Nanobody substitutions against molybdopterin synthase catalytic subunit

An asparagine on a target helix stood out in this site, meeting the starting nanobody's CDR1, CDR2 and framework at once. Nearby lay a helical face rich in hydrophobic side chains and lysines. The target was the catalytic subunit of molybdopterin synthase from Gammaproteobacteria. All structures and outcomes here were computed, and none was checked by experiment.

Target: MLLTKNIISIESDLLKYEKSKPHLLNSGAKSFFVGSLKEKSYFSDKKLIKMHLDIYPNMTELYLKKIKGIYKNKFELNDLFILHRYGDVKLGDILVLICAWSDTRKKAINGVEAALEDIKYNAPFWKKEYFEDGSCLWVEKNT

Starting nanobody: DVQLQASGGGSVQAGGSLRLSCVASQNSRLPDSAGWYRQVPGSQRERVALITPELTLAAGSVEGRFTISRDNAKNSIYLQMNNLKPEDSAVYYCRARTRRSYWGQGTQVTVSS

Folding the sequences together gives this model.
């Protein structure tokens, strides 16, 4: 699973995934990143209360599948987990959860960082920010 | 600052081909991450193709028909569009990005039955 409208949980999504794959328990290292929606917008001084993310039909999931495979191979990871939220996301909700398992700490850390940077700059999402005064803004860029 | 100029649009019958070009100005290197978008009036822009240092990708709706490519010597990206359909009619935009996005002016593609 690469995309969900559901609230992401480290325990139910990541730890349950890891438990279902016993070979990952013998990895020497894992590293993970949790990205969450925060109150401060990069595109407005107004207080952000919600973000709506849409996927581009026939592109967003394919992109995530491809970068997962690329970075798993490039960093020689035992596995790479990527789960990204779409739909309506509230303050404090997890937007993205990435985890890499590897034989060494350096591969795991660098694998997560590389996947995150690619998603940050290239992931094909369509985003709308909603503010506490009732206004909203379509955004083309994620930071 | 990167200035982009898109070209190559036009009118074509269904089944035909077009090649769009997007060139960065002489004083600017085309960023490594770039792509093509299209927009029909009243709709939001749709991402159609993506090129990064790691991959190229076309949207599923145009996969197998559209191919993005890059020529660093000409400071350009291209969109080869084959087997065009009326639903491909739109204004096509190129985009390149670093920490900010740079957009070309649109080029109209019209596909008739």
């Amino acid at each position: 699973m690469l995309l969900t409208k559901n609230i992401i949980s480290i325990e139910s999504d990541l730890l349950k995934y890891e438990k279902s794959k016993p070979h990952l328990l013998n990895s020497g290292a894992k590293s993970f990143f949790v990205g969450s929606l925060k109150e401060k917008s990069y595109f407005s001084d107004k207080k952000l209360i919600k973000m709506h993310l849409d996927i581009y039909p026939n592109m967003t999931e394919l992109y995530l599948k491809k970068i997962k495979g690329i970075y798993k191979n490039k960093f020689e990871l035992n596995d790479l987990f990527i789960l990204h939220r779409y739909g309506d996301v509230k303050l404090g909700d997890i937007l993205v959860l990435i985890c890499a398992w590897s034989d060494t700490r350096k591969k795991a850390i660098n694998g997560v960082e590389a996947a995150l940077e690619d998603i940050k700059y290239n992931a094909p999402f369509w985003k709308k920010e909603y503010f506490e005064d009732g206004s909203c803004l379509w955004v083309e860029k994620n930071t | 600052d990167v200035q982009l100029q898109a070209s190559g649009g036009g009118s074509v019958q269904a089944g035909g081909s077009l090649r769009l070009s997007c060139v960065a100005s002489q004083n600017s290197r085309l960023p490594d991450s770039a792509g093509w978008y299209r927009q029909v009036p009243g709709s939001q822009r749709e991402r159609v193709a993506l090129i990064t240092p790691e991959l190229t990708l076309a949207a599923g709706s145009v996969e197998g028909r559209f191919t993005i490519s890059r020529d660093n010597a000409k400071n350009s990206i291209y969109l080869q569009m084959n087997n065009l359909k009326p639903e491909d009619s739109a204004v096509y935009y190129c985009r390149a990005r670093t920490r900010r996005s740079y957009w070309g002016q649109g080029t109209q593609v019209t596909v008739s039955s």

Numbering runs sequentially along each chain, not by an antibody scheme. Each nanobody mutant was made from, and compared with, the best design so far, called the baseline.

The first mutant carried L57F in CDR2, where the leucine rested against target M59, L62, Y63 and K66. It scored far below the baseline. No reliable pose emerged, so there were no new contacts to read, but a rigid ring may have been too bulky for a spot that fitted leucine.

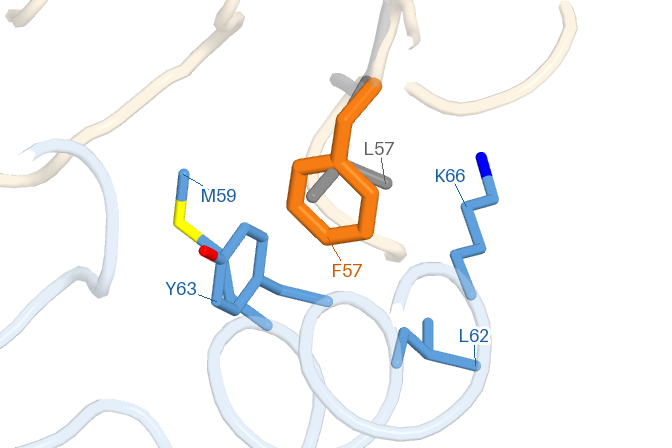
L57F, with the old side chain in gray, the new one in orange, and target M59, L62, Y63 and K66 in blue. Dashes in these pictures mark polar contacts in a single prediction; the text goes by what most predictions agree on, which may be fewer bonds.

L50Y changed another CDR2 leucine, which touched target Y63. The substitution was predicted to impair binding severely. The nanobody could not be placed with confidence, perhaps because tyrosine needed more room and brought a polar hydroxyl to a greasy contact.

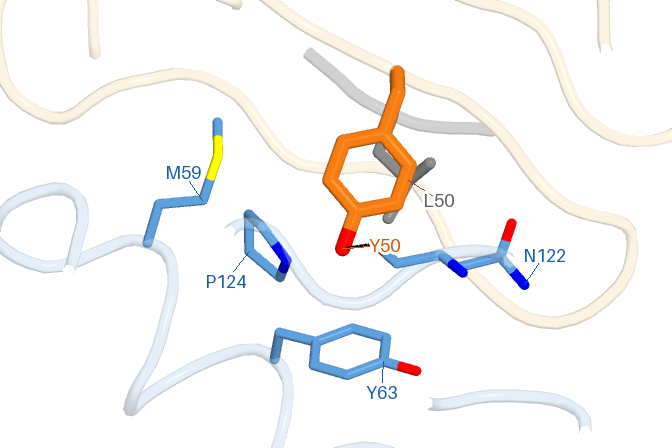
L50Y with target M59, Y63, N122 and P124.

S101F replaced a CDR3 serine that only grazed target E140 and K141. The modelled interface improved, and this mutant became the baseline. F101 lay against target E140, which also gained a salt bridge with binder R95, while binder R47 lost its hydrogen bond to the backbone of target N122. The larger side chain probably supplied packing that serine was too short to offer.

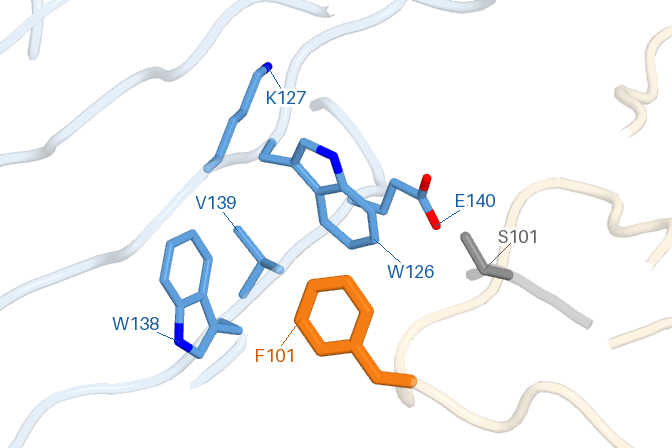
S101F, with the old binder overlaid on the new pose, near target W126, W138, V139 and E140.

L55F altered a CDR2 leucine in contact with target Y63 and I70. It was predicted to boost binding and was carried forward alongside S101F. The ring kept both contacts and added target K66 and I67, which suggested that this stretch of helix had hydrophobic surface to spare. Elsewhere, binder R47 regained its hydrogen bond and binder L50 met target N122, although binder F101 lost its packing against target E140.

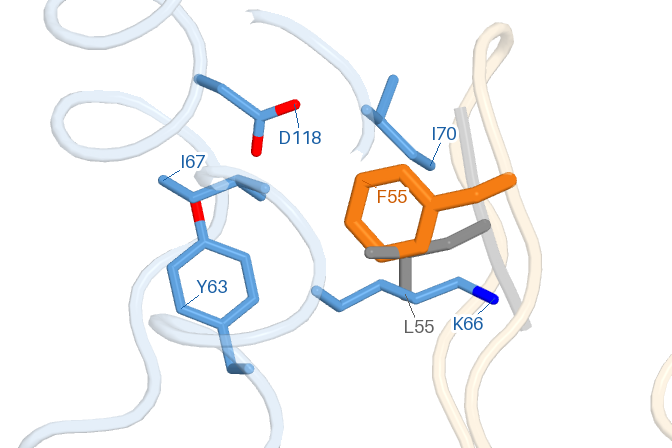
L55F beside target Y63, K66, I67 and I70.

R100N exchanged a CDR3 arginine that had no consistent contact with the target. The mutant scored about level with the baseline and was not kept. Asparagine found no lasting partner either, so the position seemed to contribute little.

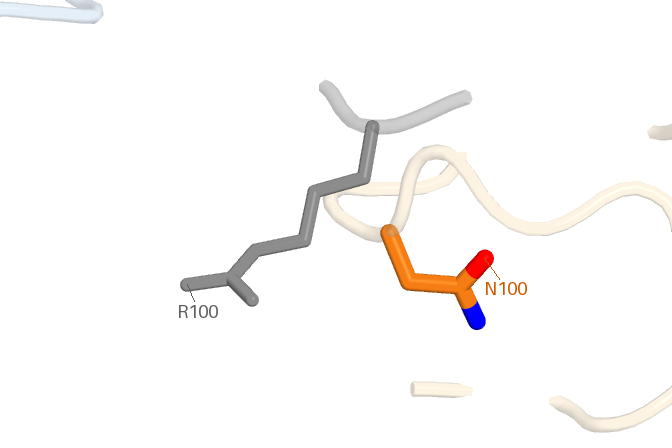
R100N, with the old binder overlaid on the new pose and no target residue near enough to draw.

In T52N, the outgoing CDR2 threonine sat against target N122. The modelled interface deteriorated sharply. With no dependable pose the cause remained uncertain, but threonine's compact, branched shape may have suited this contact or supported the loop in a way asparagine could not.

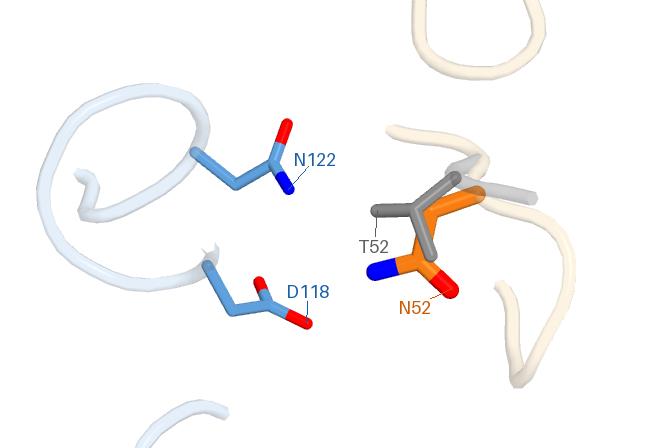
T52N with target D118 and N122.

E54Y replaced a CDR2 glutamate that touched target Y71 and formed a salt bridge with target K74. It was predicted to diminish binding greatly. The tyrosine packed against target I70 and Y71 and hydrogen-bonded to K74, and binder R45 reached target W126. However, the backbone hydrogen bond between binder G60 and target N58 disappeared, as did the contact of binder R99 with target F43. Extra packing and a neutral hydrogen bond apparently could not stand in for the charge pair.

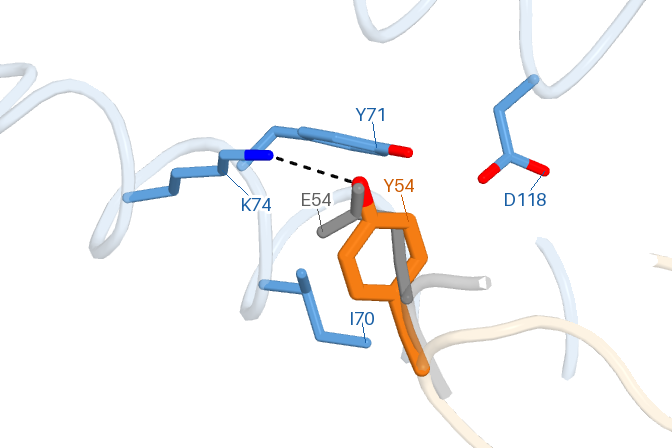
E54Y among target I70, Y71, K74 and D118.

S33N changed the CDR1 serine that hydrogen-bonded to target N122. This mutant scored above the baseline, and the substitution joined S101F and L55F. N33 kept the hydrogen bond and also packed against N122, so the longer polar side chain probably filled the gap better. Binder L50 moved from target N122 to M59, binder S61 met target N58, and binder F101 took over from R99 against target F43. Those shifts may also have contributed.

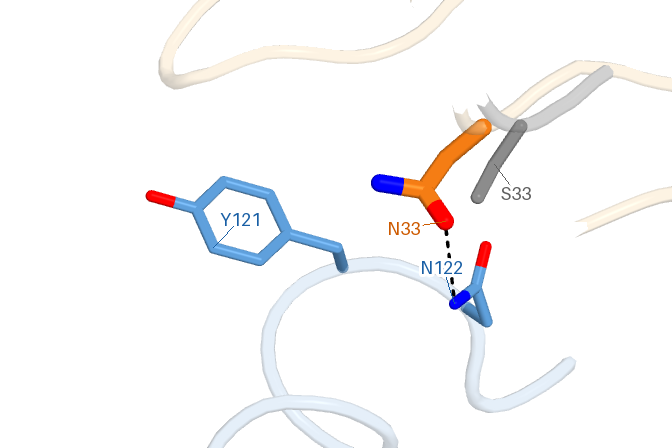
S33N next to target Y121 and N122.

E54Y was then tried on the new baseline, where the glutamate still touched target Y71 and paired with K74. The modelled interface deteriorated badly. This time tyrosine kept only the Y71 contact, while binder S61 left target N58 and binder W103 lost a hydrogen bond to the backbone of target E140. The missing salt bridge was common to both attempts, making it the likeliest cause.

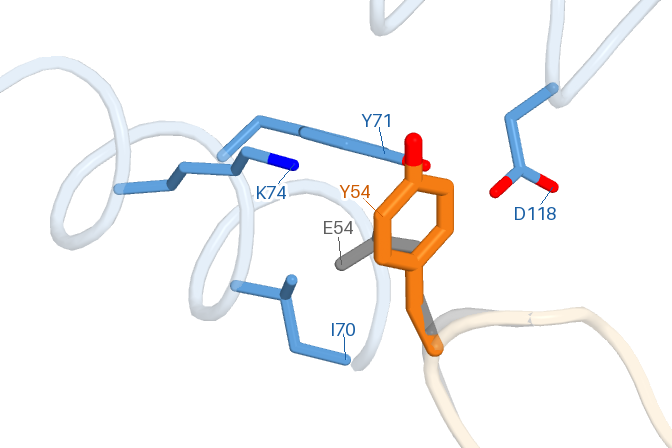
E54Y in the design carrying N33, with target I70, Y71, K74 and D118.

R100N also came up again, with the arginine still lacking a regular partner. Predicted binding was essentially unchanged, and the baseline stayed. N100 did form a hydrogen bond to target Y42, but a bond at the edge of an interface may gain little over one made with water.

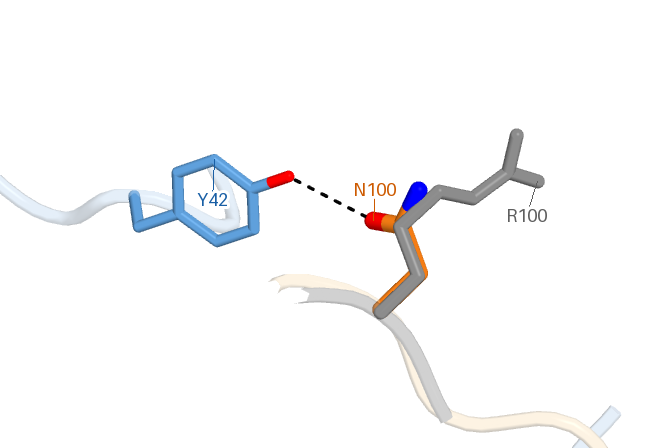
R100N with target Y42.

R99Q removed a positive charge in CDR3 that lay close to another, on target K120. The mutant scored about the same as the baseline and was set aside. Glutamine only brushed target F43, K120 and Y121. Any repulsion had probably been mild, since two long, flexible side chains can turn away from each other.

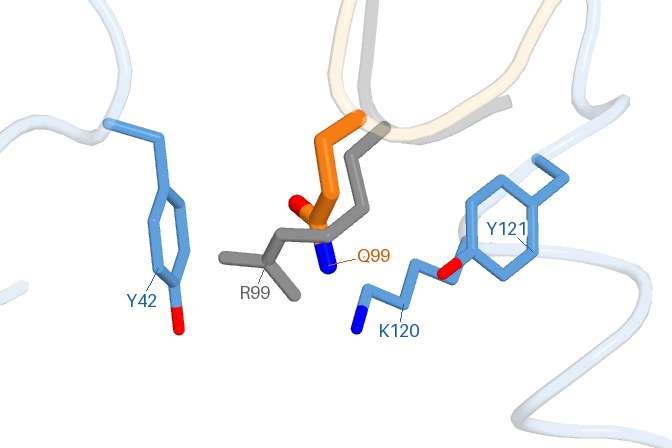
R99Q near target Y42, K120 and Y121.

L57F was repeated next, with the leucine now resting on target M59, L62 and Y63. It was predicted to impair binding heavily. Once more there was no trustworthy placement, which supported the idea that this patch could not accommodate the ring.

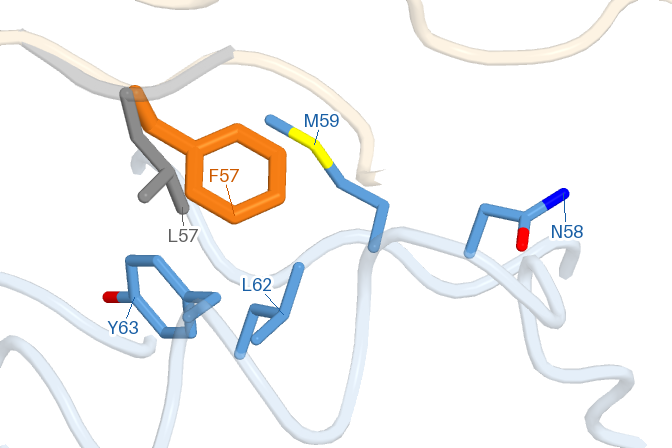
L57F, overlaid on the earlier design's pose, with target N58, M59, L62 and Y63.

A58Y replaced a CDR2 alanine in faint contact with target M59 and L62. The result fell far below the baseline. Tyrosine itself only skimmed target L62. Binder L57 gained target K66 and binder L50 moved from target M59 to N122, but binder R47 lost target Y56, and the backbone bond from binder G60 to target N58 broke. The added bulk seemed to displace its neighbours while offering little of its own.

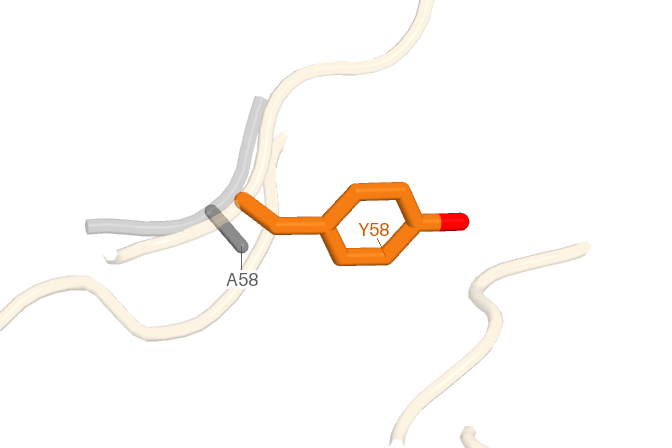
A58Y, with no target residue close enough to be shown.

L50Y returned on a baseline in which the leucine leaned on target M59. The modelled interface deteriorated steeply. Y50 settled against target N122 instead, and binder N33, R47 and S61 lost their packing on target N122, Y56 and N58, respectively. Crowding in the middle of the interface would account for both this result and the earlier one.

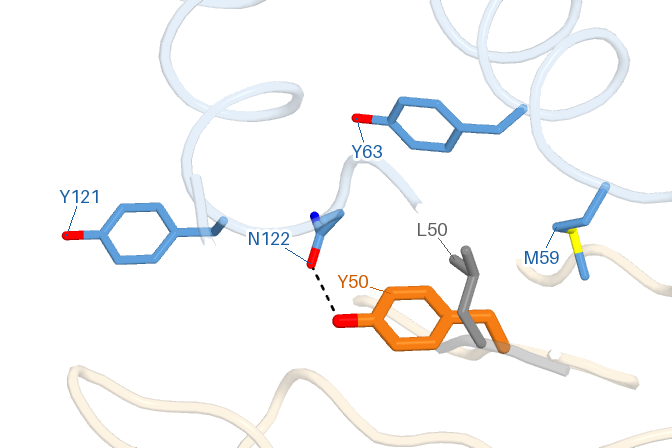
L50Y with target M59, Y63, Y121 and N122.

A58F put phenylalanine in place of the alanine that lightly touched target M59 and L62. It was predicted to diminish binding markedly. The ring hardly reached target M59, binder L50 again shifted from target M59 to N122, and target N58 lost both its backbone bond to binder G60 and its contact with binder S61. Since both aromatic residues behaved alike here, size was a likelier problem than tyrosine's hydroxyl.

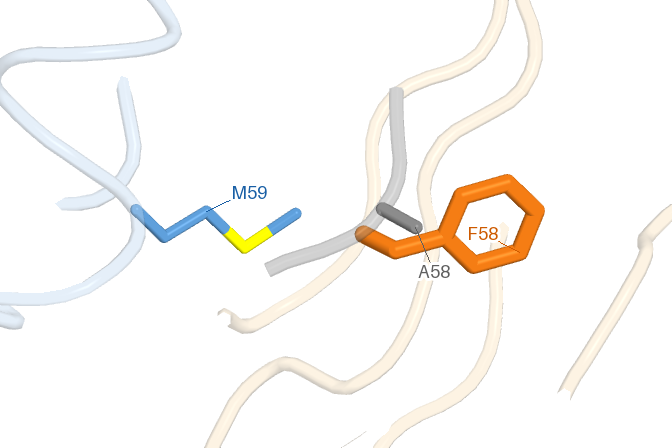
A58F beside target M59.

The best design overall carried S33N, L55F and S101F. It scored far above the starting nanobody, and its interface was predicted with confidence.

Final nanobody: DVQLQASGGGSVQAGGSLRLSCVASQNSRLPDNAGWYRQVPGSQRERVALITPEFTLAAGSVEGRFTISRDNAKNSIYLQMNNLKPEDSAVYYCRARTRRFYWGQGTQVTVSS

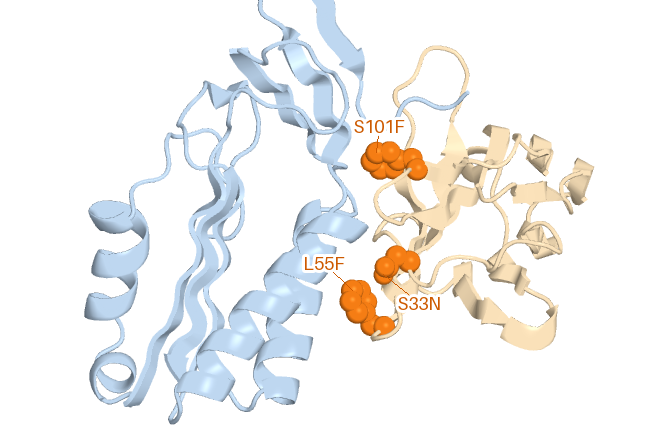
The whole final complex, with the target in pale blue, the binder in pale orange, and the side chains from S33N, L55F and S101F as orange spheres.

The predictions favored a binder that covered the target helix from L62 to K74 with carefully sized CDR2 side chains: phenylalanine at 55, leucine at 57, and glutamate at 54 to pair with target K74. Around target N122 they favored asparagine at binder position 33 and threonine at 52, with leucine at 50 against target M59. Phenylalanine suited binder position 101, ending up against target F43, V139 and E140. Binder R47, R95 and W103 supplied further polar contacts, though they were never varied, and the substitutions tried at 99 and 100 made little difference. The changes to avoid were aromatic rings at binder positions 50, 57 and 58, asparagine at 52, and trading the acid at 54 for tyrosine. A small residue at 58 appeared to preserve the backbone hydrogen bond between binder G60 and target N58.